The target was a GNAT family acetyltransferase from Peptoniphilus.

Target sequence: MIKGKNVYMSAITLDDAMSFRNHKEHEDKRLRYYNFKQMTRRDVERWYKEKISLRHTYYYTINVGQDRIGFISLKNVNTRFKSATFGISIGADYTGMGYGRDAMETMIDYYRKLGIKNFYLRVHTDNIRALNLYKSLGFKRVLTWYTFLPRGILQFVEKKDKINILGINFHRYYLMKKVVL

Starting minibinder: MKIVKKKRKNYLRIKVYDDNGKLVLIYERKKFDDGSFMLQLGLPEPYIDDKNLEKYLKKYGITSYISDFFF

Computed backbone of the complex, before any changes:
């Protein structure tokens, strides 16, 4: 158990991942491809097996009391280059309550004590809540990325957050970095 | 200009460096076993203007790699 202020993290289990199916869908339809509610039990099993099989990558359930509110991951942990990449997902009902900040601060401190100094994350430019959180945690932009934009969400992405190249649509996101001592 | 390629089965990454050794462009694509794919373009900060992005990609030969992947 890795304890924060109002959250604690525990190694993710299959049962934890299944419980994320009970989370409400995000009102932002640009996030509907990341909602566990639309996943079958077999989809969740496949997701879980994939995530726990990744080398140097660690997934944790974020807990508030008895509630399993989402997950946080440290991916591609490299002790030689002292780097890791965050992933975080919090159920729609638990956003805006400071839990994402608590979880990230907790895991930054935990992995810093293990020797990690360079923390990375990726965030779409239209995810304003997440972008503001990461800036407040001291993350700074290092790259602007454009990734292939699936047709199913194209209409939900505003022109300022996408671009068309050779008739192909791309979604804009940032790679951000925080250095700790 | 220096171009550095990393190519593996179902994977290609191209990094472009200017004459001063500064990284100016990244192109990356992967094909997955299920037929899905990932394709990305990376521009180090400071940000280049979107309206000139296609010209910029063409200047460094990246538009042909995008075209070859899709067409």
């Amino acid at each position: 158990m890795i304890k924060g202020k109002n959250v604690y993290m525990s190694a993710i289990t299959l049962d934890d991942a299944m419980s994320f199916r009970n989370h409400k869908e995000h009102e932002d339809k640009r996030l509907r491809y990341y909602n566990f509610k639309q996943m079958t039990r077999r989809d969740v099993e496949r997701w879980y097996k994939e995530k726990i099989s990744l080398r140097h990558t660690y997934y944790y359930t974020i807990n508030v009391g008895q509630d399993r509110i989402g997950f946080i991951s440290l991916k591609n942990v490299n002790t030689r280059f002292k780097s890791a990449t965050f992933g975080i997902s919090i159920g729609a009902d638990y956003t805006g309550m400071g839990y994402g900040r608590d979880a990230m601060e907790t895991m930054i401190d935990y992995y810093r004590k293990l020797g990690i100094k360079n923390f990375y994350l990726r965030v779409h430019t239209d995810n304003i809540r997440a972008l503001n959180l990461y800036k407040s945690l001291g993350f700074k932009r290092v790259l602007t990325w454009y990734t292939f934009l699936p047709r199913g969400i194209l209409q939900f992405v505003e022109k300022k957050d996408k671009i068309n190249i050779l008739g192909i649509n791309f979604h804009r996101y940032y790679l951000m970095k925080k250095v700790v001592l | 200009m220096k171009i550095v390629k990393k190519k593996r089965k179902n994977y290609l990454r191209i990094k472009v460096y200017d004459d001063n050794g500064k990284l100016v462009l990244i192109y990356e694509r992967k094909k997955f076993d299920d037929g899905s794919f990932m394709l990305q373009l990376g521009l180090p900060e400071p940000y280049i203007d979107d309206k000139n992005l296609e010209k910029y990609l063409k200047k460094y030969g990246i538009t042909s790699y995008i075209s070859d992947f899709f067409f």

All structures and binding changes described here were predicted by computation, and none was observed in an experiment.

## Mutant 1

Leucine in place of the binder's Phe70 appeared to boost predicted binding. In the second helix, phenylalanine had rested against target Phe148 and Ile168, whereas leucine reached only Ile168. The smaller hydrophobic side chain may have fitted more comfortably, though the contacts alone did not explain the gain. This mutant became the parent sequence.

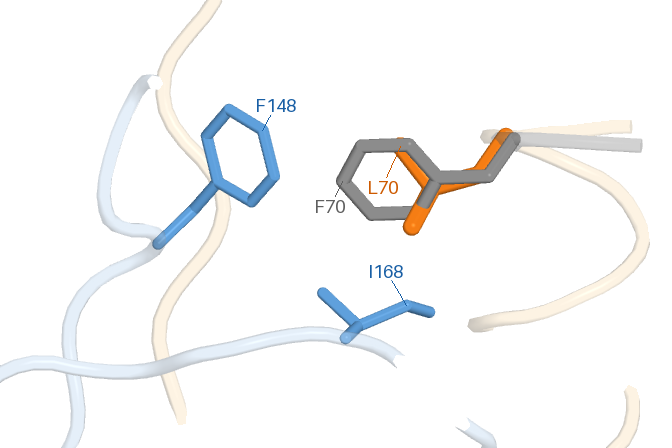
Leucine in place of Phe70 near target Phe148 and Ile168, with the old side chain gray, the new one orange and target residues blue. Each close-up shows one of several predicted models, with close polar atoms joined by dashes; the discussion ignores those that don't recur across predictions.

## Mutant 2

Engineered into the parent sequence, serine in place of Asp49 greatly loosened predicted binding. This loop aspartate had made no lasting contact with the target, yet the mutant could not be placed reliably. No lost contact accounted for the result.

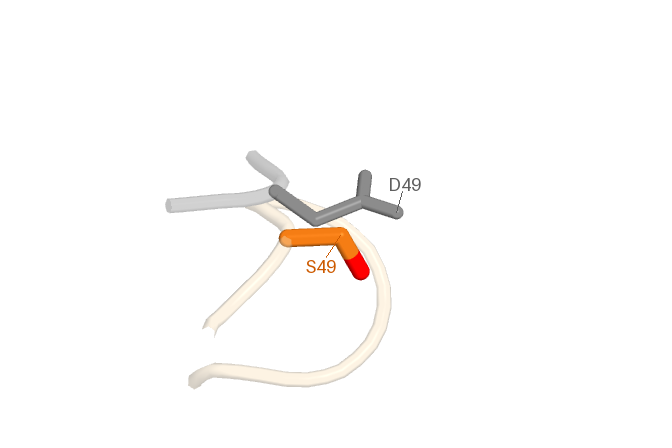
Serine in place of Asp49, with no target residue near enough to draw.

## Mutant 3

Lysine in place of Leu53 with aspartate in place of Glu54 was predicted to reduce affinity sharply, leaving no dependable binding geometry. In the first helix, Leu53 had nestled against target Tyr146, Ile163 and Ile165, while Glu54 only grazed target Leu166. A charge on that hydrophobic patch was a plausible cause, but the mutations were not separated.

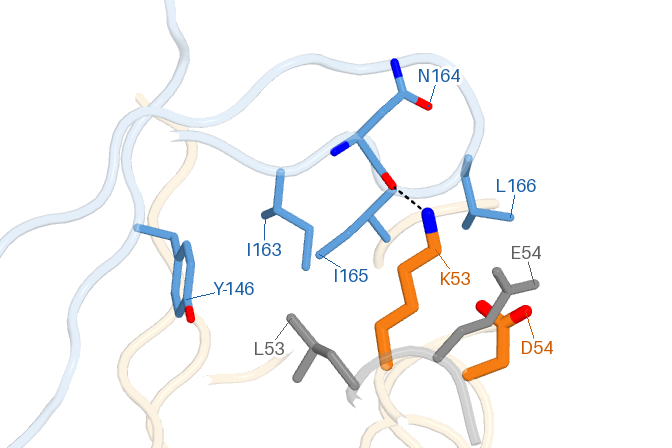
Lysine in place of Leu53 and aspartate in place of Glu54, near target Tyr146, Ile163, Ile165 and Leu166.

## Mutant 4

Once isoleucine was introduced in place of Leu41 and lysine in place of Glu54, the modelled interaction strengthened. Position 41, in the fourth strand, kept its backbone hydrogen bond to target Tyr146 and its contact with Phe170, but gave up packing against Tyr146. Lys54 made no consistent contact, and the binder's Leu53 lost touch with target Ile163. Isoleucine's preference for strands may have helped, although neither mutation could be credited alone. Both were carried forward.

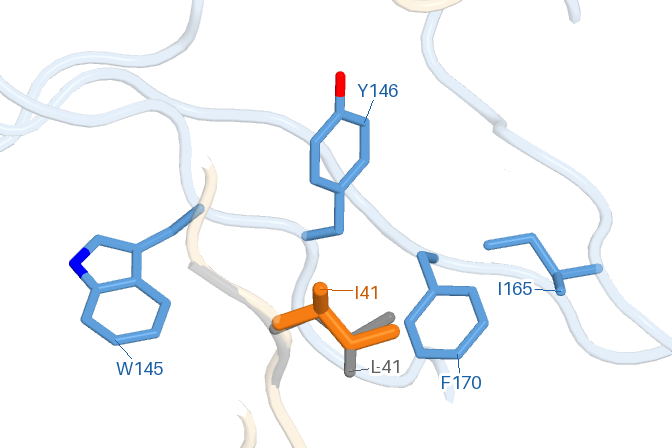
Isoleucine in place of Leu41, near target Trp145, Tyr146, Ile165 and Phe170.

## Mutant 5

With leucine in place of Ile66 and alanine in place of Leu70, predicted binding was looser than for the parent sequence. Ile66 had only brushed target Ile168, and leucine there settled against Leu166. Ala70, however, lost the contact leucine had made with Ile168. Alanine was perhaps too short to cover this hydrophobic surface, and the pair was dropped.

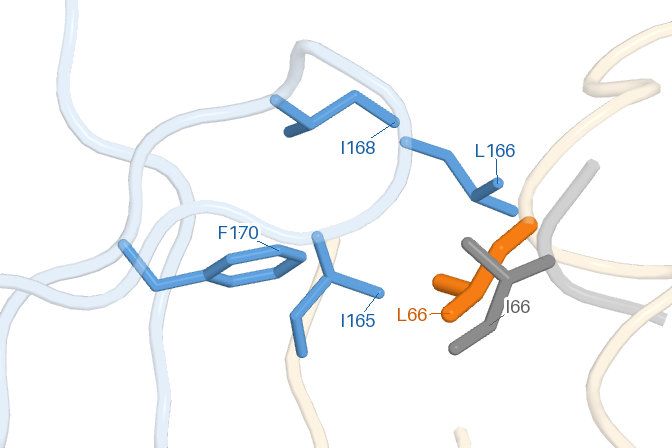
Leucine in place of Ile66, near target Ile165, Leu166, Ile168 and Phe170.

## Mutant 6

Carrying arginine in place of Glu45 and histidine in place of Thr63, the binder formed a far weaker predicted interaction, with no trustworthy arrangement. From its loop, Glu45 had formed a salt bridge with target Arg141 and hydrogen bonds with the Val142 backbone and Thr144. Thr63, in the second helix, had scarcely reached target Leu166. Repulsion between the arginines seemed likely, though histidine may have contributed.

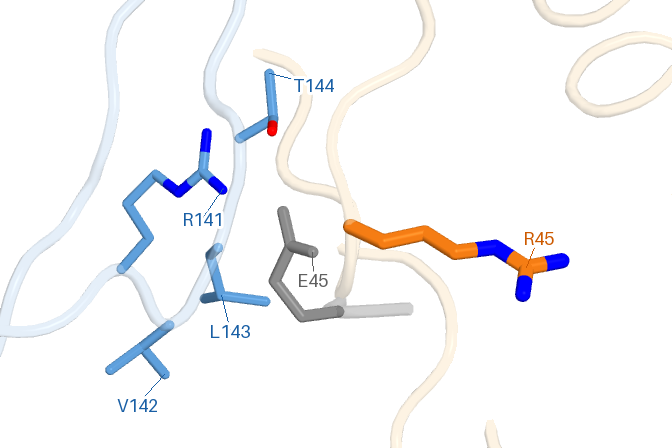
Arginine in place of Glu45, near target Arg141, Val142, Leu143 and Thr144.

## Mutant 7

Tryptophan in place of Ile41 with phenylalanine in place of Leu53 appeared to compromise predicted binding severely, and the complex became uncertain. Ile41 had lain against target Phe170, and Leu53 against Tyr146 and Ile165. Enlarging both side chains may have crowded this shared hydrophobic region.

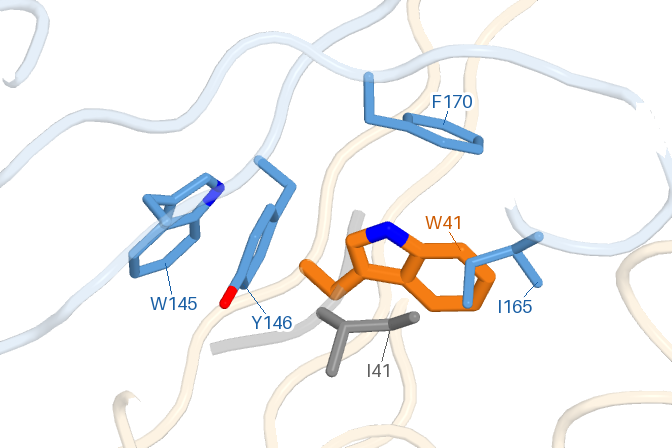
Tryptophan in place of Ile41, near target Trp145, Tyr146, Ile165 and Phe170.

## Mutant 8

Built into the parent sequence, methionine in place of Ile41 and tyrosine in place of Leu53 greatly loosened modelled binding. No convincing complex emerged. Flexible methionine may have supported the strand less well, or tyrosine may have been awkward to bury beside target Tyr146 and Ile165.

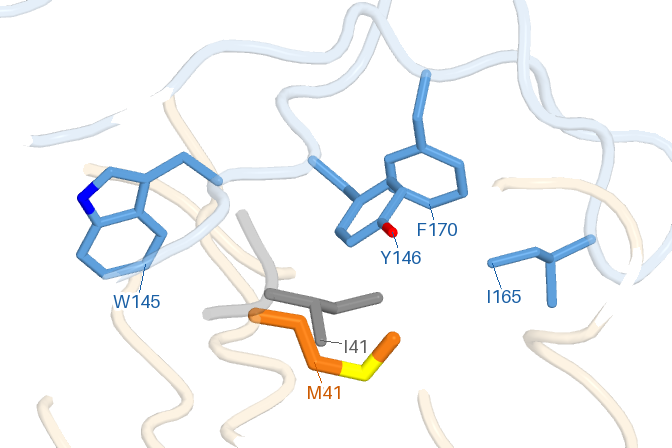
Methionine in place of Ile41, laid onto the earlier design's pose near target Trp145, Tyr146, Ile165 and Phe170.

## Mutant 9

Serine in place of Asp49, now in the updated parent sequence, was predicted to reduce affinity sharply. Neither residue engaged the target steadily, but this time the surrounding changes could be followed. The binder's Leu43 lost its packing against target Tyr146, and Asp50 lost a hydrogen bond to it. Ile41 gained contact with Tyr146, and Lys54 bonded to the backbone of target Asn164. Asp49 may therefore have acted indirectly, by shaping the loop leading into the first helix.

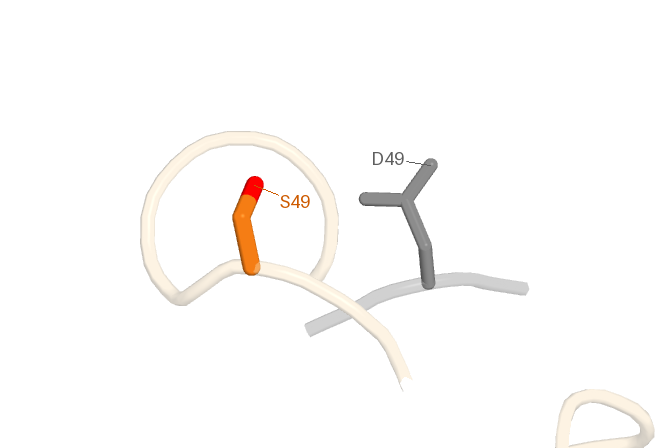
Serine in place of Asp49, with the old binder laid onto the new pose and no target residue near enough to draw.

## Mutant 10

Once methionine was introduced in place of Leu53 and serine in place of Ile66, the computed interaction weakened greatly, and the binder's placement was unclear. Methionine could have disturbed the fit against target Tyr146 and Ile165. Ile66 had hardly met target Ile168, so any harm from serine might have arisen within the binder's own fold.

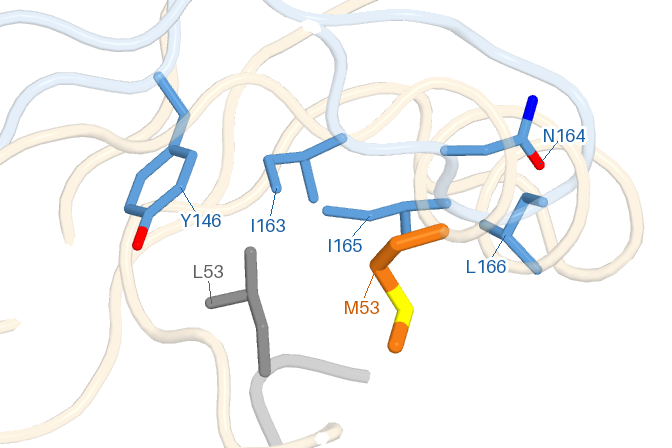
Methionine in place of Leu53, laid onto the earlier design's pose near target Tyr146, Ile163, Ile165 and Leu166.

## Mutant 11

With alanine in place of Ile41 and arginine in place of Phe71, predicted binding was much looser, and no reliable complex formed. Alanine removed most of the side chain that had met target Phe170. The terminal Phe71 had only skimmed target Leu166, but a charge there could also have been costly.

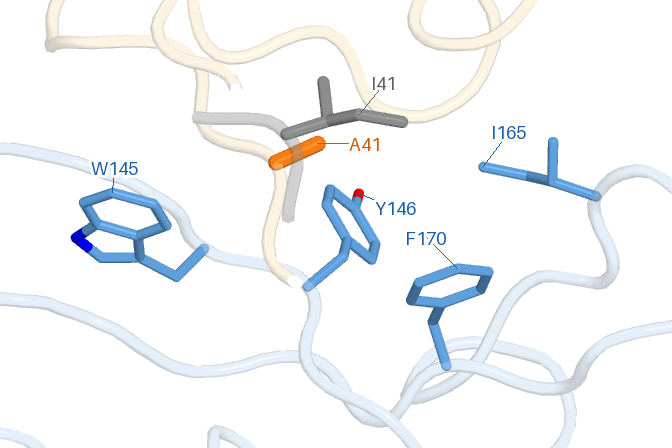
Alanine in place of Ile41, near target Trp145, Tyr146, Ile165 and Phe170.

## Mutant 12

Carrying alanine in place of Ile48 and lysine in place of Ser67, the binder formed a stronger predicted interaction than the parent sequence did. Neither original residue had held a contact with the target. Ala48, in the loop, now lightly touched target Thr144, while Lys67, in the second helix, stayed clear. The binder's Leu39 gained packing against target Phe148, and Pro44 lost it against Leu143. These shifts offered no clear explanation, but both mutations were carried forward.

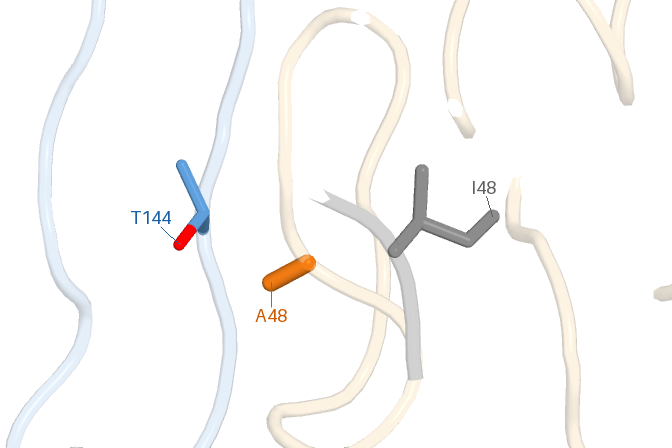
Alanine in place of Ile48, near target Thr144.

## Mutant 13

Tryptophan in place of Gln40 with tyrosine in place of Glu45 appeared to compromise predicted binding severely. In the fourth strand, Trp40 still lay against target Trp145 and Thr147 but lost glutamine's hydrogen bond to Thr147. Tyr45 kept the backbone bond to target Val142 but lost the Arg141 salt bridge. The binder's Leu39 and Leu70 also left target Phe148, although Lys67 reached Leu166. Aromatic bulk apparently could not replace the polar pairings.

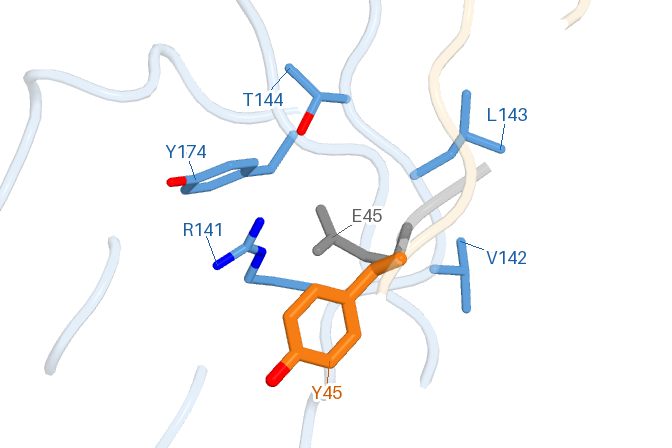
Tyrosine in place of Glu45, near target Arg141, Val142, Leu143 and Thr144.

## Mutant 14

Engineered into the parent sequence, lysine in place of Ile41 greatly loosened predicted binding and left the binding mode unresolved. As a lone mutation, it showed the sensitivity of this position directly. A charged side chain was probably a poor partner for the nonpolar ring of target Phe170.

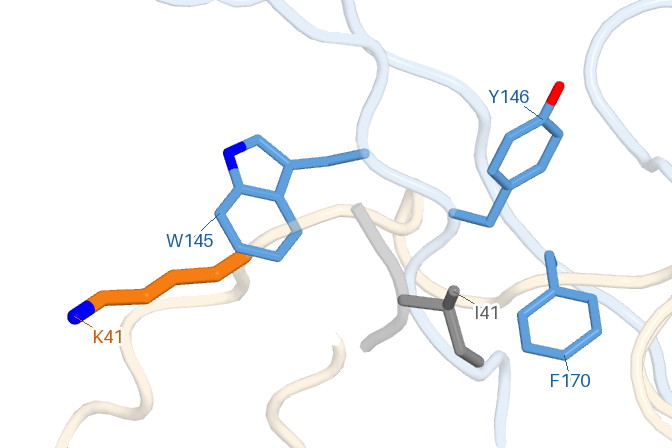
Lysine in place of Ile41, laid onto the earlier design's pose near target Trp145, Tyr146 and Phe170.

## Mutant 15

Threonine in place of Ile26 with glutamine in place of Glu45 was predicted to reduce affinity. Thr26, in the third strand, still met target Trp145. Gln45 preserved the packing and the backbone bond to target Val142, but without a charge it lost the Arg141 salt bridge. The binder's Gln40 also lost its hydrogen bond to target Thr147, while Ile66 gained contact with Ile168. The result suggested a role for the negative charge without isolating it.

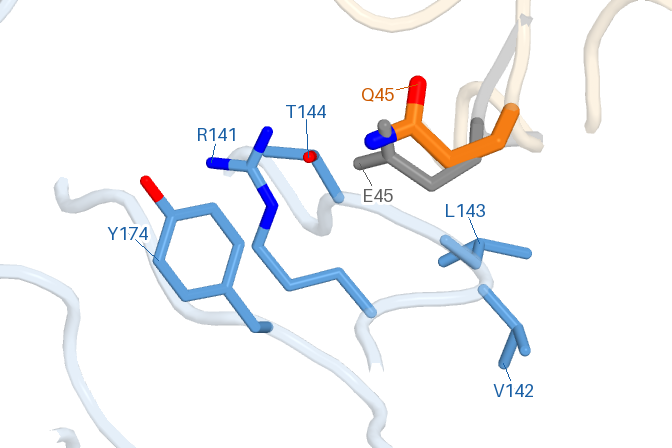
Glutamine in place of Glu45, near target Arg141, Val142, Leu143 and Thr144.

## Mutant 16

Once phenylalanine was introduced in place of Gln40 and leucine in place of Ile41, the modelled interaction weakened greatly. Phe40 traded contact with target Trp145 for Tyr173 and could not hydrogen-bond to Thr147. Leu41 regained packing against target Tyr146, but the binder's Leu43 lost it, and Leu39 and Leu70 left Phe148. Gains elsewhere, including a hydrogen bond from Glu45 to target Thr144, did not compensate. Since leucine had been tolerated at 41 in the starting binder, phenylalanine was the likelier, though unproven, cause.

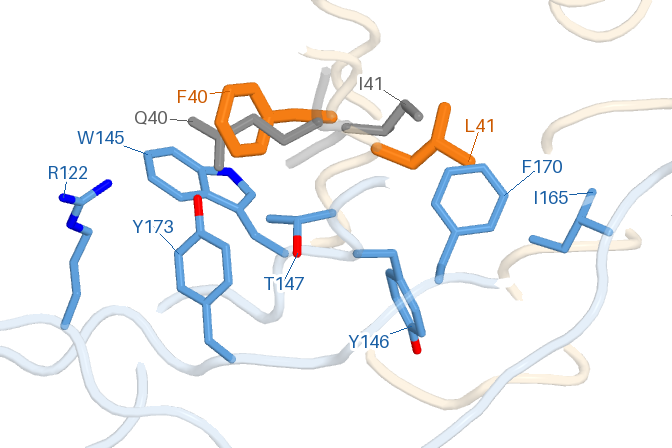
Leucine in place of Ile41 and phenylalanine in place of Gln40, near target Trp145, Tyr146, Thr147, Phe170 and Tyr173.

## Mutant 17

With glutamine in place of Leu39 and phenylalanine in place of Leu53, predicted binding was looser than for the parent sequence. In the fourth strand, Gln39 kept the backbone bond to target Phe148, but its side chain moved from that ring to Phe170. Phe53 held target Tyr146 and exchanged Ile165 for Ile163, while Pro44 regained Leu143. An aromatic ring could thus be accommodated at 53, and the cost may have come from its altered fit or from putting a polar group among the target's phenylalanines.

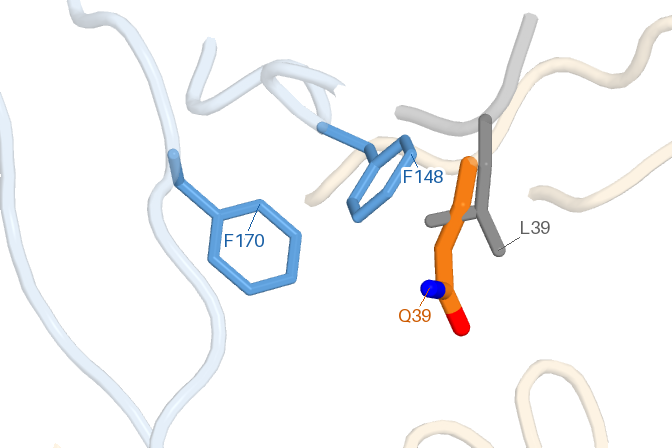
Glutamine in place of Leu39, near target Phe148 and Phe170.

## What the predictions favored

The best design was mutant 12, which carried Ile41, Ala48, Lys54, Lys67 and Leu70. It was predicted to bind far better than the starting minibinder, through a confidently modelled interface.

Final sequence: MKIVKKKRKNYLRIKVYDDNGKLVLIYERKKFDDGSFMLQIGLPEPYADDKNLKKYLKKYGITSYIKDFLF

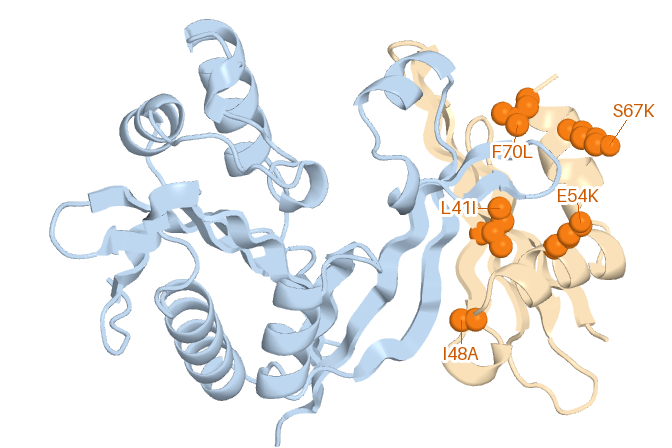
The final complex, with the target pale blue, the binder pale orange and side chains that differ from the start as orange spheres.

The predictions favored a binder strand paired with the target's, using backbone hydrogen bonds from Leu39, Ile41 and Leu43 to target Phe148, Tyr146 and Thr144. Medium-sized aliphatic side chains suited binder positions 39, 41, 53 and 70, covering target Tyr146, Phe148, Ile165 and Phe170. Polar partners completed the interface: binder Gln40 with target Thr147, Glu45 with Arg141, and Asp50, which was never varied, with Tyr146 and Arg172.

The clearest changes to avoid, each tested alone, were lysine at 41 and serine at 49, even though Asp49 made no steady contact. Paired mutations also argued, less directly, against aromatic residues at 40, removing the negative charge at 45, replacing Leu53, and shrinking 41 or 70 to alanine.